Engineer: The target is the ribosome assembly RNA-binding protein YhbY from an Acidobacteriota bacterium.

Target sequence: MTLKKLNSKQRRILKQMSHHLKPLMQMGKDGASPAFIQELLEQLEHHELLKVRILNNCEWEKEAIEQILRDAEITLVQKVGHILTVYKESEEAPVINLPE

Starting binder sequence: NPELQRAYAEYSDEGVRLLERLIASGLSEEEIAREREIHVREAEAAVERRFGRRAGIVMRRVLRFYLRLMLRLARAQ

Modelled complex:
């Protein structure tokens, strides 16, 4: 199924929840490779909301990274500098409740 | 878990080979999508039996992503 877009309220809530988080994963020279996305999907099923640090040796363009996230149905909540905040609801153990 | 990572790789490789055969056979987009989903669900079930429910969910999500990516790349040539 296609990725459902978050409304402005939901996005704001996720941004607020993420404020204190430290990056959990790092994207290096291989960028958003299939191996990276596999690990990201594992972490998202556990955490739902997390930060990824894009390292200086990553030369992938923003648009390419965003397309890969869309392919994986991962929501990009925001990008601040080299930090991506990403979200995907856990199927087995959801803990983040987003209002309609 | 090295065994789980090997399973991810094996089902992904098998899925790509399946996708290549389906495209070469001239099947419709709908037929290709059906065959992809069958493979995805079989992989999910097999992984769930060996590694548990969470691993099965992740397998399904990873495999759907990988096959969607591979199809998009194949179409872009």
């Amino acid at each position: 199924m296609t990725l459902k877009k978050l409304n402005s309220k939901q996005r704001r809530i996720l941004k607020q929840m993420s404020h204190h988080l430290k990056p959990l994963m790092q994207m290096g020279k291989d960028g958003a490779s299939p191996a990276f996305i596999q690990e990201l999907l594992e972490q998202l099923e556990h955490h739902e909301l997390l930060k990824v640090r894009i390292l200086n040796n990553c030369e992938w363009e923003k648009e390419a990274i965003e397309q890969i996230l869309r392919d994986a149905e991962i929501t990009l909540v925001q990008k601040v500098g080299h930090i991506l905040t990403v979200y995907k609801e856990s199927e087995e153990a959801p803990v983040i409740n987003l209002p309609e | 878990n090295p065994e789980l990572q090997r399973a991810y790789a094996e089902y992904s490789d098998e899925g790509v080979r399946l996708l290549e055969r389906l495209i070469a056979s001239g099947l419709s987009e709908e037929e290709i999508a059906r065959e992809r989903e069958i493979h995805v669900r079989e992989a999910e079930a097999a992984v769930e039996r060996r590694f548990g429910r969470r691993a099965g969910i992740v397998m399904r999500r990873v495999l759907r992503f990988y096959l969607r990516l591979m199809l998009r790349l194949a179409r872009a040539q």

Analyst: Every structure and outcome here is a computed prediction, and none is an experimental measurement.

Engineer: Does tryptophan in place of the binder's Arg68 make it a better binder?

Analyst: No, it is predicted to be far worse. In the parent, Arg68 on helix 3 forms a salt bridge with the target's Glu73 and a hydrogen bond to the backbone of Asp71. The mutant has no reliable docked arrangement, so its contacts are unknown, but a bulky, neutral ring probably suits this acidic patch poorly.

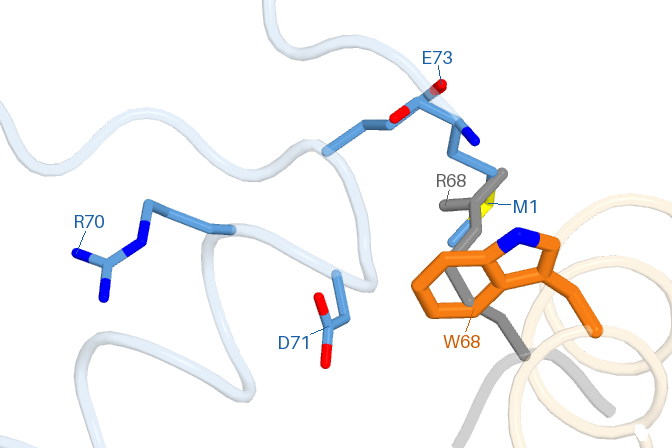
Tryptophan (orange) in place of Arg68 (gray), with target residues Met1, Arg70, Asp71 and Glu73 in blue. Only one of the repeated predictions is pictured each time, with dashes for its possible hydrogen bonds; the discussion ignores those that don't recur across predictions.

Engineer: Quick check on aspartate in place of Arg53: gain, loss or wash?

Analyst: A large predicted loss. Arg53, early in helix 3, rests against the target's Glu92, and the mutant cannot be placed with confidence. The replacement reverses the charge beside a glutamate, so repulsion is a plausible cause.

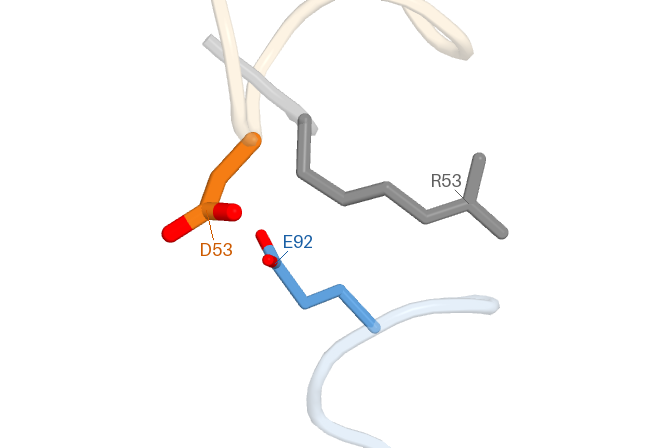
Aspartate in place of Arg53 near target Glu92, with the mutant overlaid on the parent's pose.

Engineer: In your view, is isoleucine in place of Phe65 a gain or a loss for binding?

Analyst: A large loss in the prediction. The parent's ring lies among the target's Pro34, Ile37, Ile68, Asp71 and Ala72, a mostly nonpolar site. The mutant's position on the target is uncertain. Isoleucine is hydrophobic too, but shorter and branched near the backbone, so it probably cannot fill the same space.

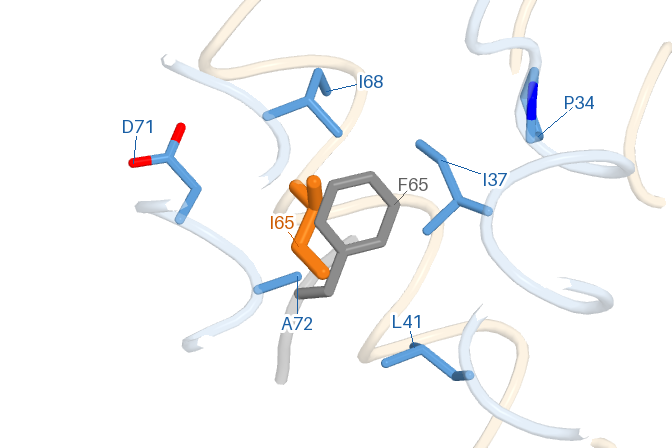
Isoleucine in place of Phe65, with target Pro34, Ile37, Leu41, Ile68, Asp71 and Ala72.

Engineer: Would you expect arginine in place of Gln5 to destabilise the complex?

Analyst: No, its predicted stability stays about the same. Gln5 on helix 1 hydrogen-bonds to the target's Gln38, whereas arginine forms salt bridges with Glu39 and Glu42. These polar interactions seem to be an even trade, and the parent keeps glutamine.

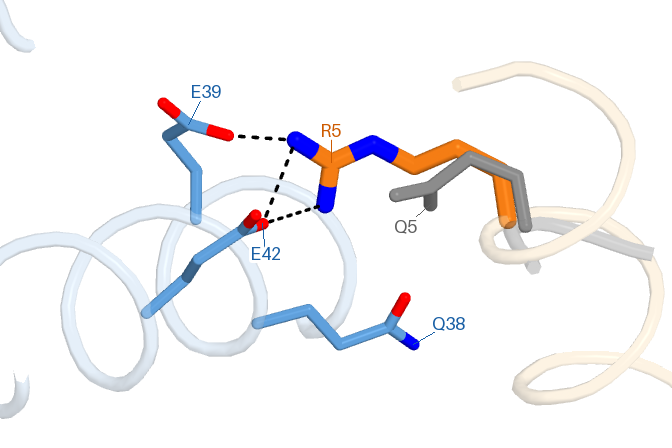
Arginine in place of Gln5, with target Gln38, Glu39 and Glu42.

Engineer: Could lysine in place of Arg61 weaken the interaction?

Analyst: Unlikely; it is predicted to strengthen it, and this mutant becomes the parent. Arg61 on helix 3 pairs with the target's Glu45 and Glu91 and hydrogen-bonds to the Glu89 backbone, but also brings its charge close to Lys88. Lysine keeps the Glu45 bridge and the packing against Leu41 and Lys88, while losing the other bonds and the close approach of like charges. Less repulsion might help, though that is a tentative reading.

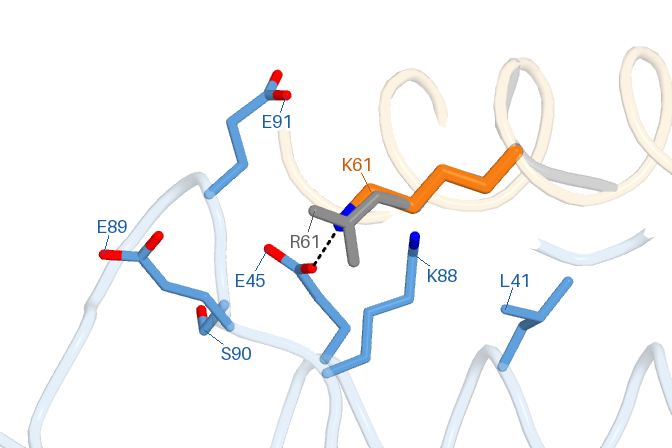
Lysine in place of Arg61, with target Leu41, Glu45 and the stretch from Lys88 to Glu91.

Engineer: Does leucine in place of Tyr66 improve the binder?

Analyst: Yes, the prediction improves, and leucine is carried forward. Both side chains pack from helix 3 against the target's Pro34. Elsewhere, the binder's Gln5 gains a hydrogen bond to Glu42, and its Val62 loses touch with Leu41. A smaller, wholly nonpolar side chain may sit more comfortably against the proline ring.

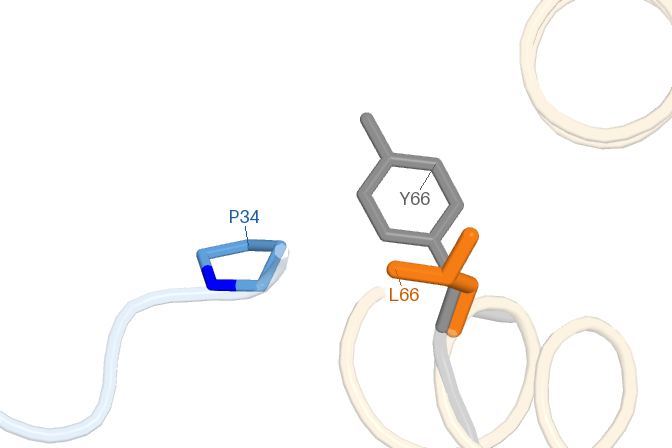
Leucine in place of Tyr66, beside target Pro34.

Engineer: Leucine in place of Arg54: gain, loss or wash?

Analyst: A predicted loss. Arg54 on helix 3 lies against the target's Glu45, hydrogen-bonds to His46 and forms a salt bridge with Glu92. Leucine retains only the packing on Glu45. This acidic neighbourhood probably prefers a long, positively charged side chain.

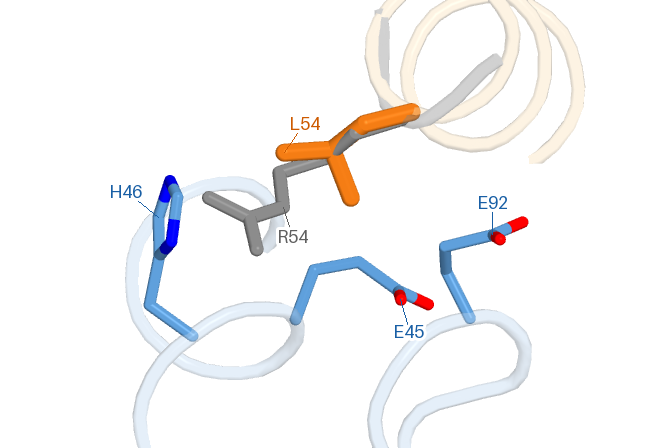
Leucine in place of Arg54, with target Glu45, His46 and Glu92.

Engineer: How do you read phenylalanine in place of Arg68, as a gain or a loss?

Analyst: As a loss in predicted binding. The ring still touches the target's Asp71, but the hydrogen bond to that residue's backbone and the Glu73 salt bridge disappear. The binder's Lys61 also loses contact with Glu91. Together with the tryptophan result, this suggests that aromatic bulk cannot substitute for arginine's charge and hydrogen bonding.

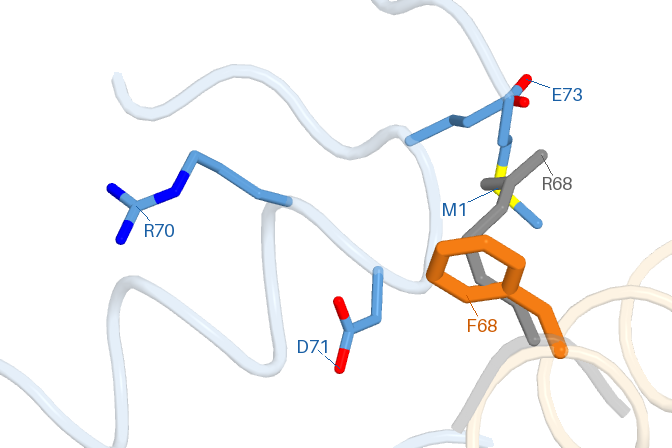
Phenylalanine in place of Arg68, with target Met1, Arg70, Asp71 and Glu73.

Engineer: Would phenylalanine in place of His39 destabilise the complex?

Analyst: No, the complex is predicted to be more stable, and this is the new parent. Position 39 is on the binder's helix 2, where neither residue makes lasting contact with the target, so contacts do not explain the gain. Phenylalanine might help the binder's own helices pack, but that is conjecture.

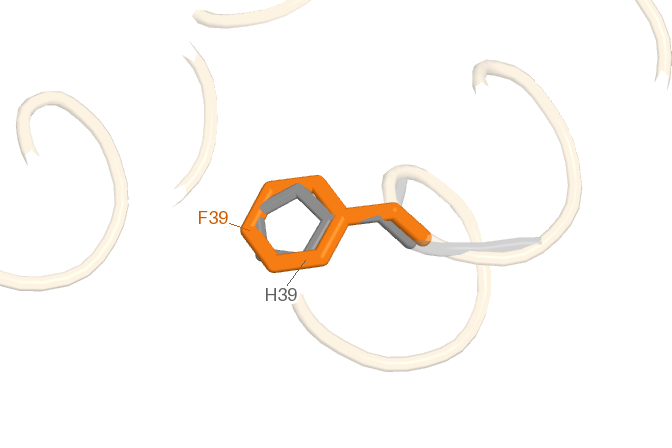
Phenylalanine in place of His39, with no target residue near enough to show.

Engineer: Could alanine in place of Arg49 weaken the interaction?

Analyst: Unlikely; predicted binding stays similar. This is also a helix 2 position, and neither side chain engages the target consistently. Its charge appears dispensable, but removing it brings no benefit, so Arg49 stays.

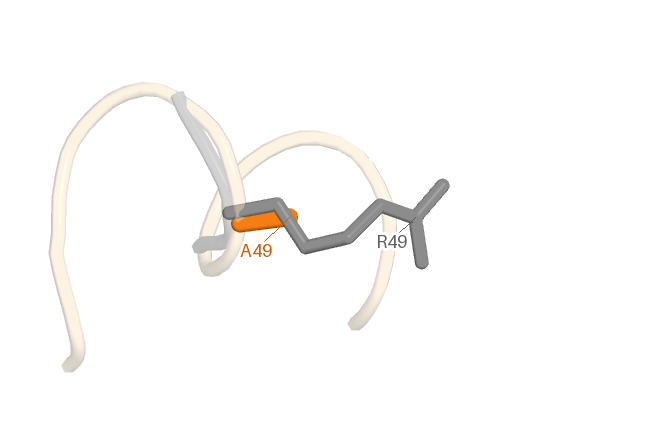
Alanine in place of Arg49, with no target residue in range of the view.

Engineer: Does aspartate in place of Leu66 make a better binder?

Analyst: No, a far worse one in the prediction. Leucine packs against the target's Pro34, while aspartate has no persistent partner. The binder's Tyr8 also loses contact with Glu42, and its Lys61 loses a hydrogen bond to the Glu89 backbone and its nearness to the charge of Lys88. A short, charged group probably makes a poor neighbour for proline, and it adds negative charge facing an already acidic target.

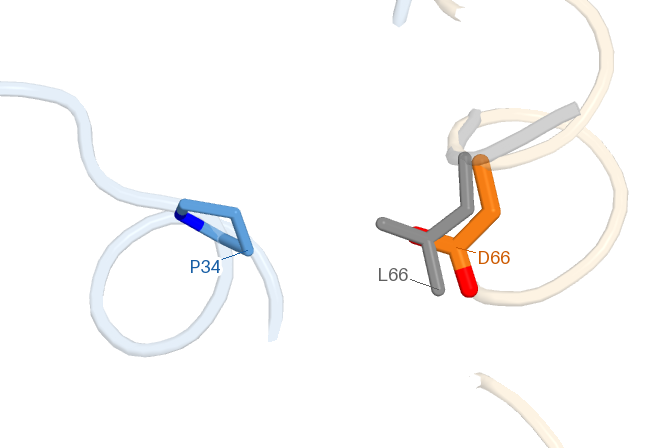
Aspartate in place of Leu66, with target Pro34.

Engineer: Quick check on phenylalanine in place of Arg36: gain, loss or wash?

Analyst: A predicted gain, so it joins the parent. Neither residue at this helix 2 position holds a contact with the target. Meanwhile, the binder's Lys61 no longer sits close to the charge of Lys88, but also gives up contacts with the target's Glu89 and Glu91. Those mixed shifts do not clearly explain the gain, which may arise within the binder.

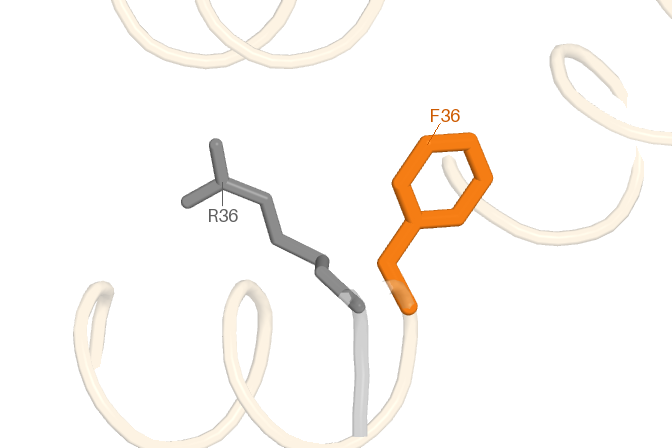
Phenylalanine in place of Arg36, with no target residue close enough to appear.

Engineer: Is leucine in place of Phe65 a gain or a loss, in your view?

Analyst: A large predicted loss. Leucine still touches the target's Ile37, Asp71 and Ala72, but misses Pro34 and Ile68. Other contacts shift too: the binder's Val58 trades Glu45 for Leu41, and its Arg72 stops packing against Asp71. The smaller side chain seems to leave the site underfilled.

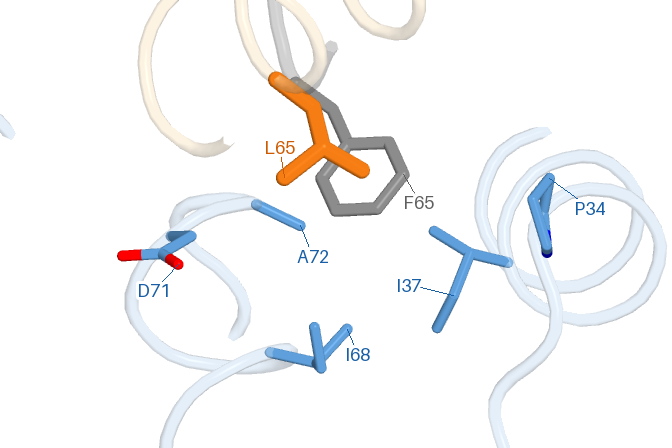
Leucine in place of Phe65, with target Pro34, Ile37, Ile68, Asp71 and Ala72.

Engineer: Would you expect methionine in place of Phe65 to destabilise the complex?

Analyst: Yes, it is predicted to, though less severely than leucine. It reaches the same target residues and likewise misses Pro34 and Ile68, while the binder's Arg54 loses its bridge to Glu92. Flexibility may soften the penalty, but isoleucine, leucine and methionine all fall short, which points to a need for the broad, flat ring.

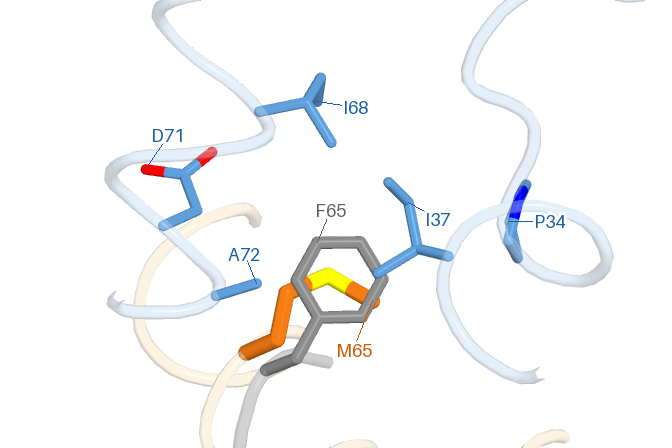
Methionine in place of Phe65, with target Pro34, Ile37, Ile68, Asp71 and Ala72.

Engineer: Could lysine in place of Arg54 weaken the interaction?

Analyst: Unlikely; the prediction is about the same, and the parent keeps arginine. Lysine lies against the target's Glu45 and His46, without the hydrogen bond to His46 or the bridge to Glu92. Since leucine does worse here, reach and positive charge may matter more than those particular bonds.

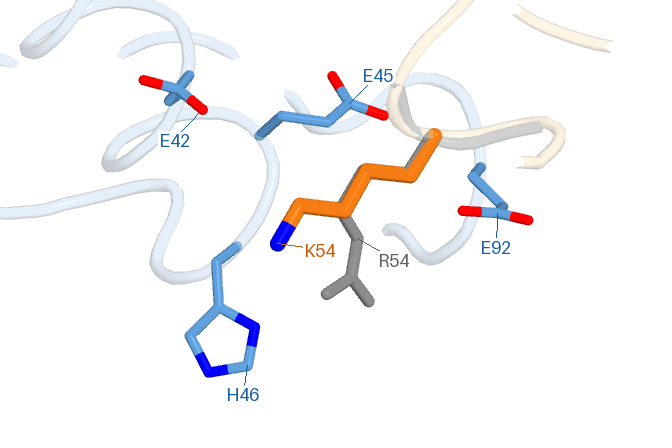
Lysine in place of Arg54, with target Glu42, Glu45, His46 and Glu92.

Engineer: Does phenylalanine in place of Arg60 improve the binder?

Analyst: No, it is predicted to be no different, so Arg60 stays. The salt bridge from this helix 3 position to the target's Glu91 disappears, and the ring finds no stable partner. The binder's Arg64 now touches Glu73, and its Lys61 bonds to the Glu89 backbone while nearing the charge of Lys88. Either the bridge contributes little or these adjustments compensate.

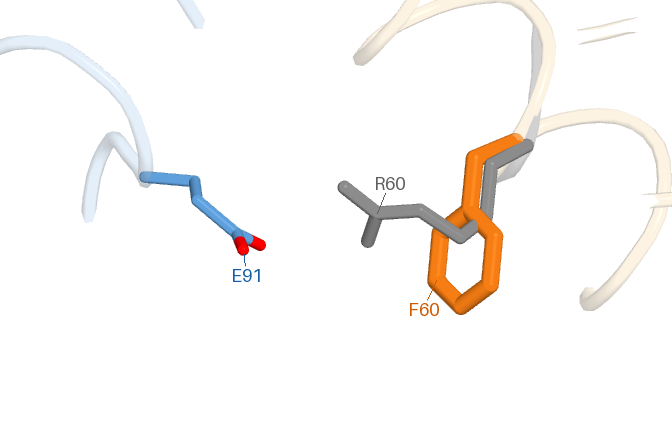
Phenylalanine in place of Arg60, with target Glu91.

Engineer: Arginine in place of Lys61: gain, loss or wash?

Analyst: A predicted wash, so lysine stays. Arginine keeps the bridge to the target's Glu45 and adds contacts with Leu41, Glu89 and Glu91, but again brings its charge near Lys88. The binder's Arg53 also takes over the Glu92 bridge from Arg54. Lysine's earlier advantage does not recur in this parent, so it may depend on the rest of the sequence.

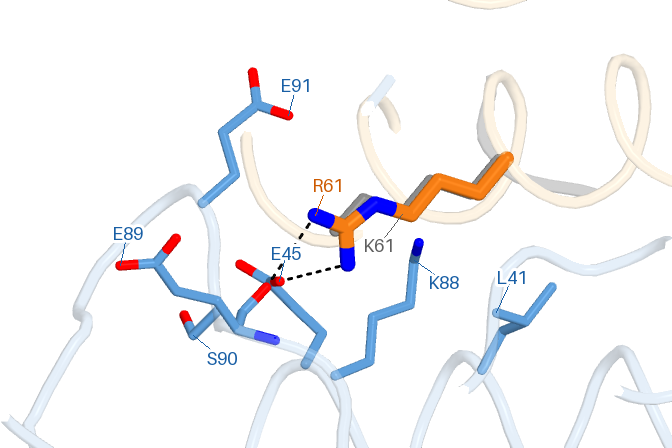
Arginine in place of Lys61, with target Leu41, Glu45 and Lys88 through Glu91.

Engineer: Which design comes out best overall?

Analyst: The one with phenylalanine in place of both Arg36 and His39, lysine in place of Arg61 and leucine in place of Tyr66. It is predicted to bind far better than the starting design, with a confidently modelled interface.

Final binder sequence: NPELQRAYAEYSDEGVRLLERLIASGLSEEEIAREFEIFVREAEAAVERRFGRRAGIVMRKVLRFLLRLMLRLARAQ

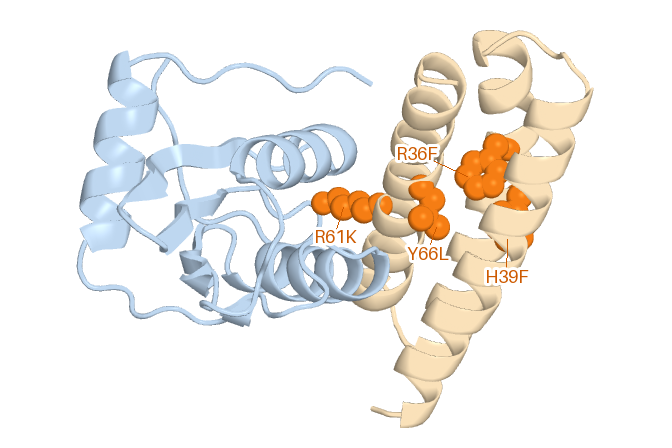
The final complex, with the target in pale blue, the binder in pale orange and the side chains that differ from the start as orange spheres.

Engineer: What does this target want from a binder?

Analyst: The predictions favor a hydrophobic anchor flanked by positive charges, mostly on helix 3. Phe65 supplies the anchor, against the target's Pro34, Ile37, Ile68 and Ala72, and leucine suits the neighbouring position 66. Position 68 favors arginine for the target's Asp71 and Glu73, while positions 54 and 61 accept arginine or lysine near its Glu45.

The binder's Gln5, Tyr8, Ile57, Val58, Val62, Arg60 and Arg72 complete the modelled interface, although positions 5 and 60 tolerate the replacements tried. Away from the target, phenylalanine is favored at 36 and 39, for reasons the contacts leave open.

The predictions argue against aspartate at 53 or 66, aromatic rings at 68, leucine at 54, and nonaromatic substitutes for Phe65.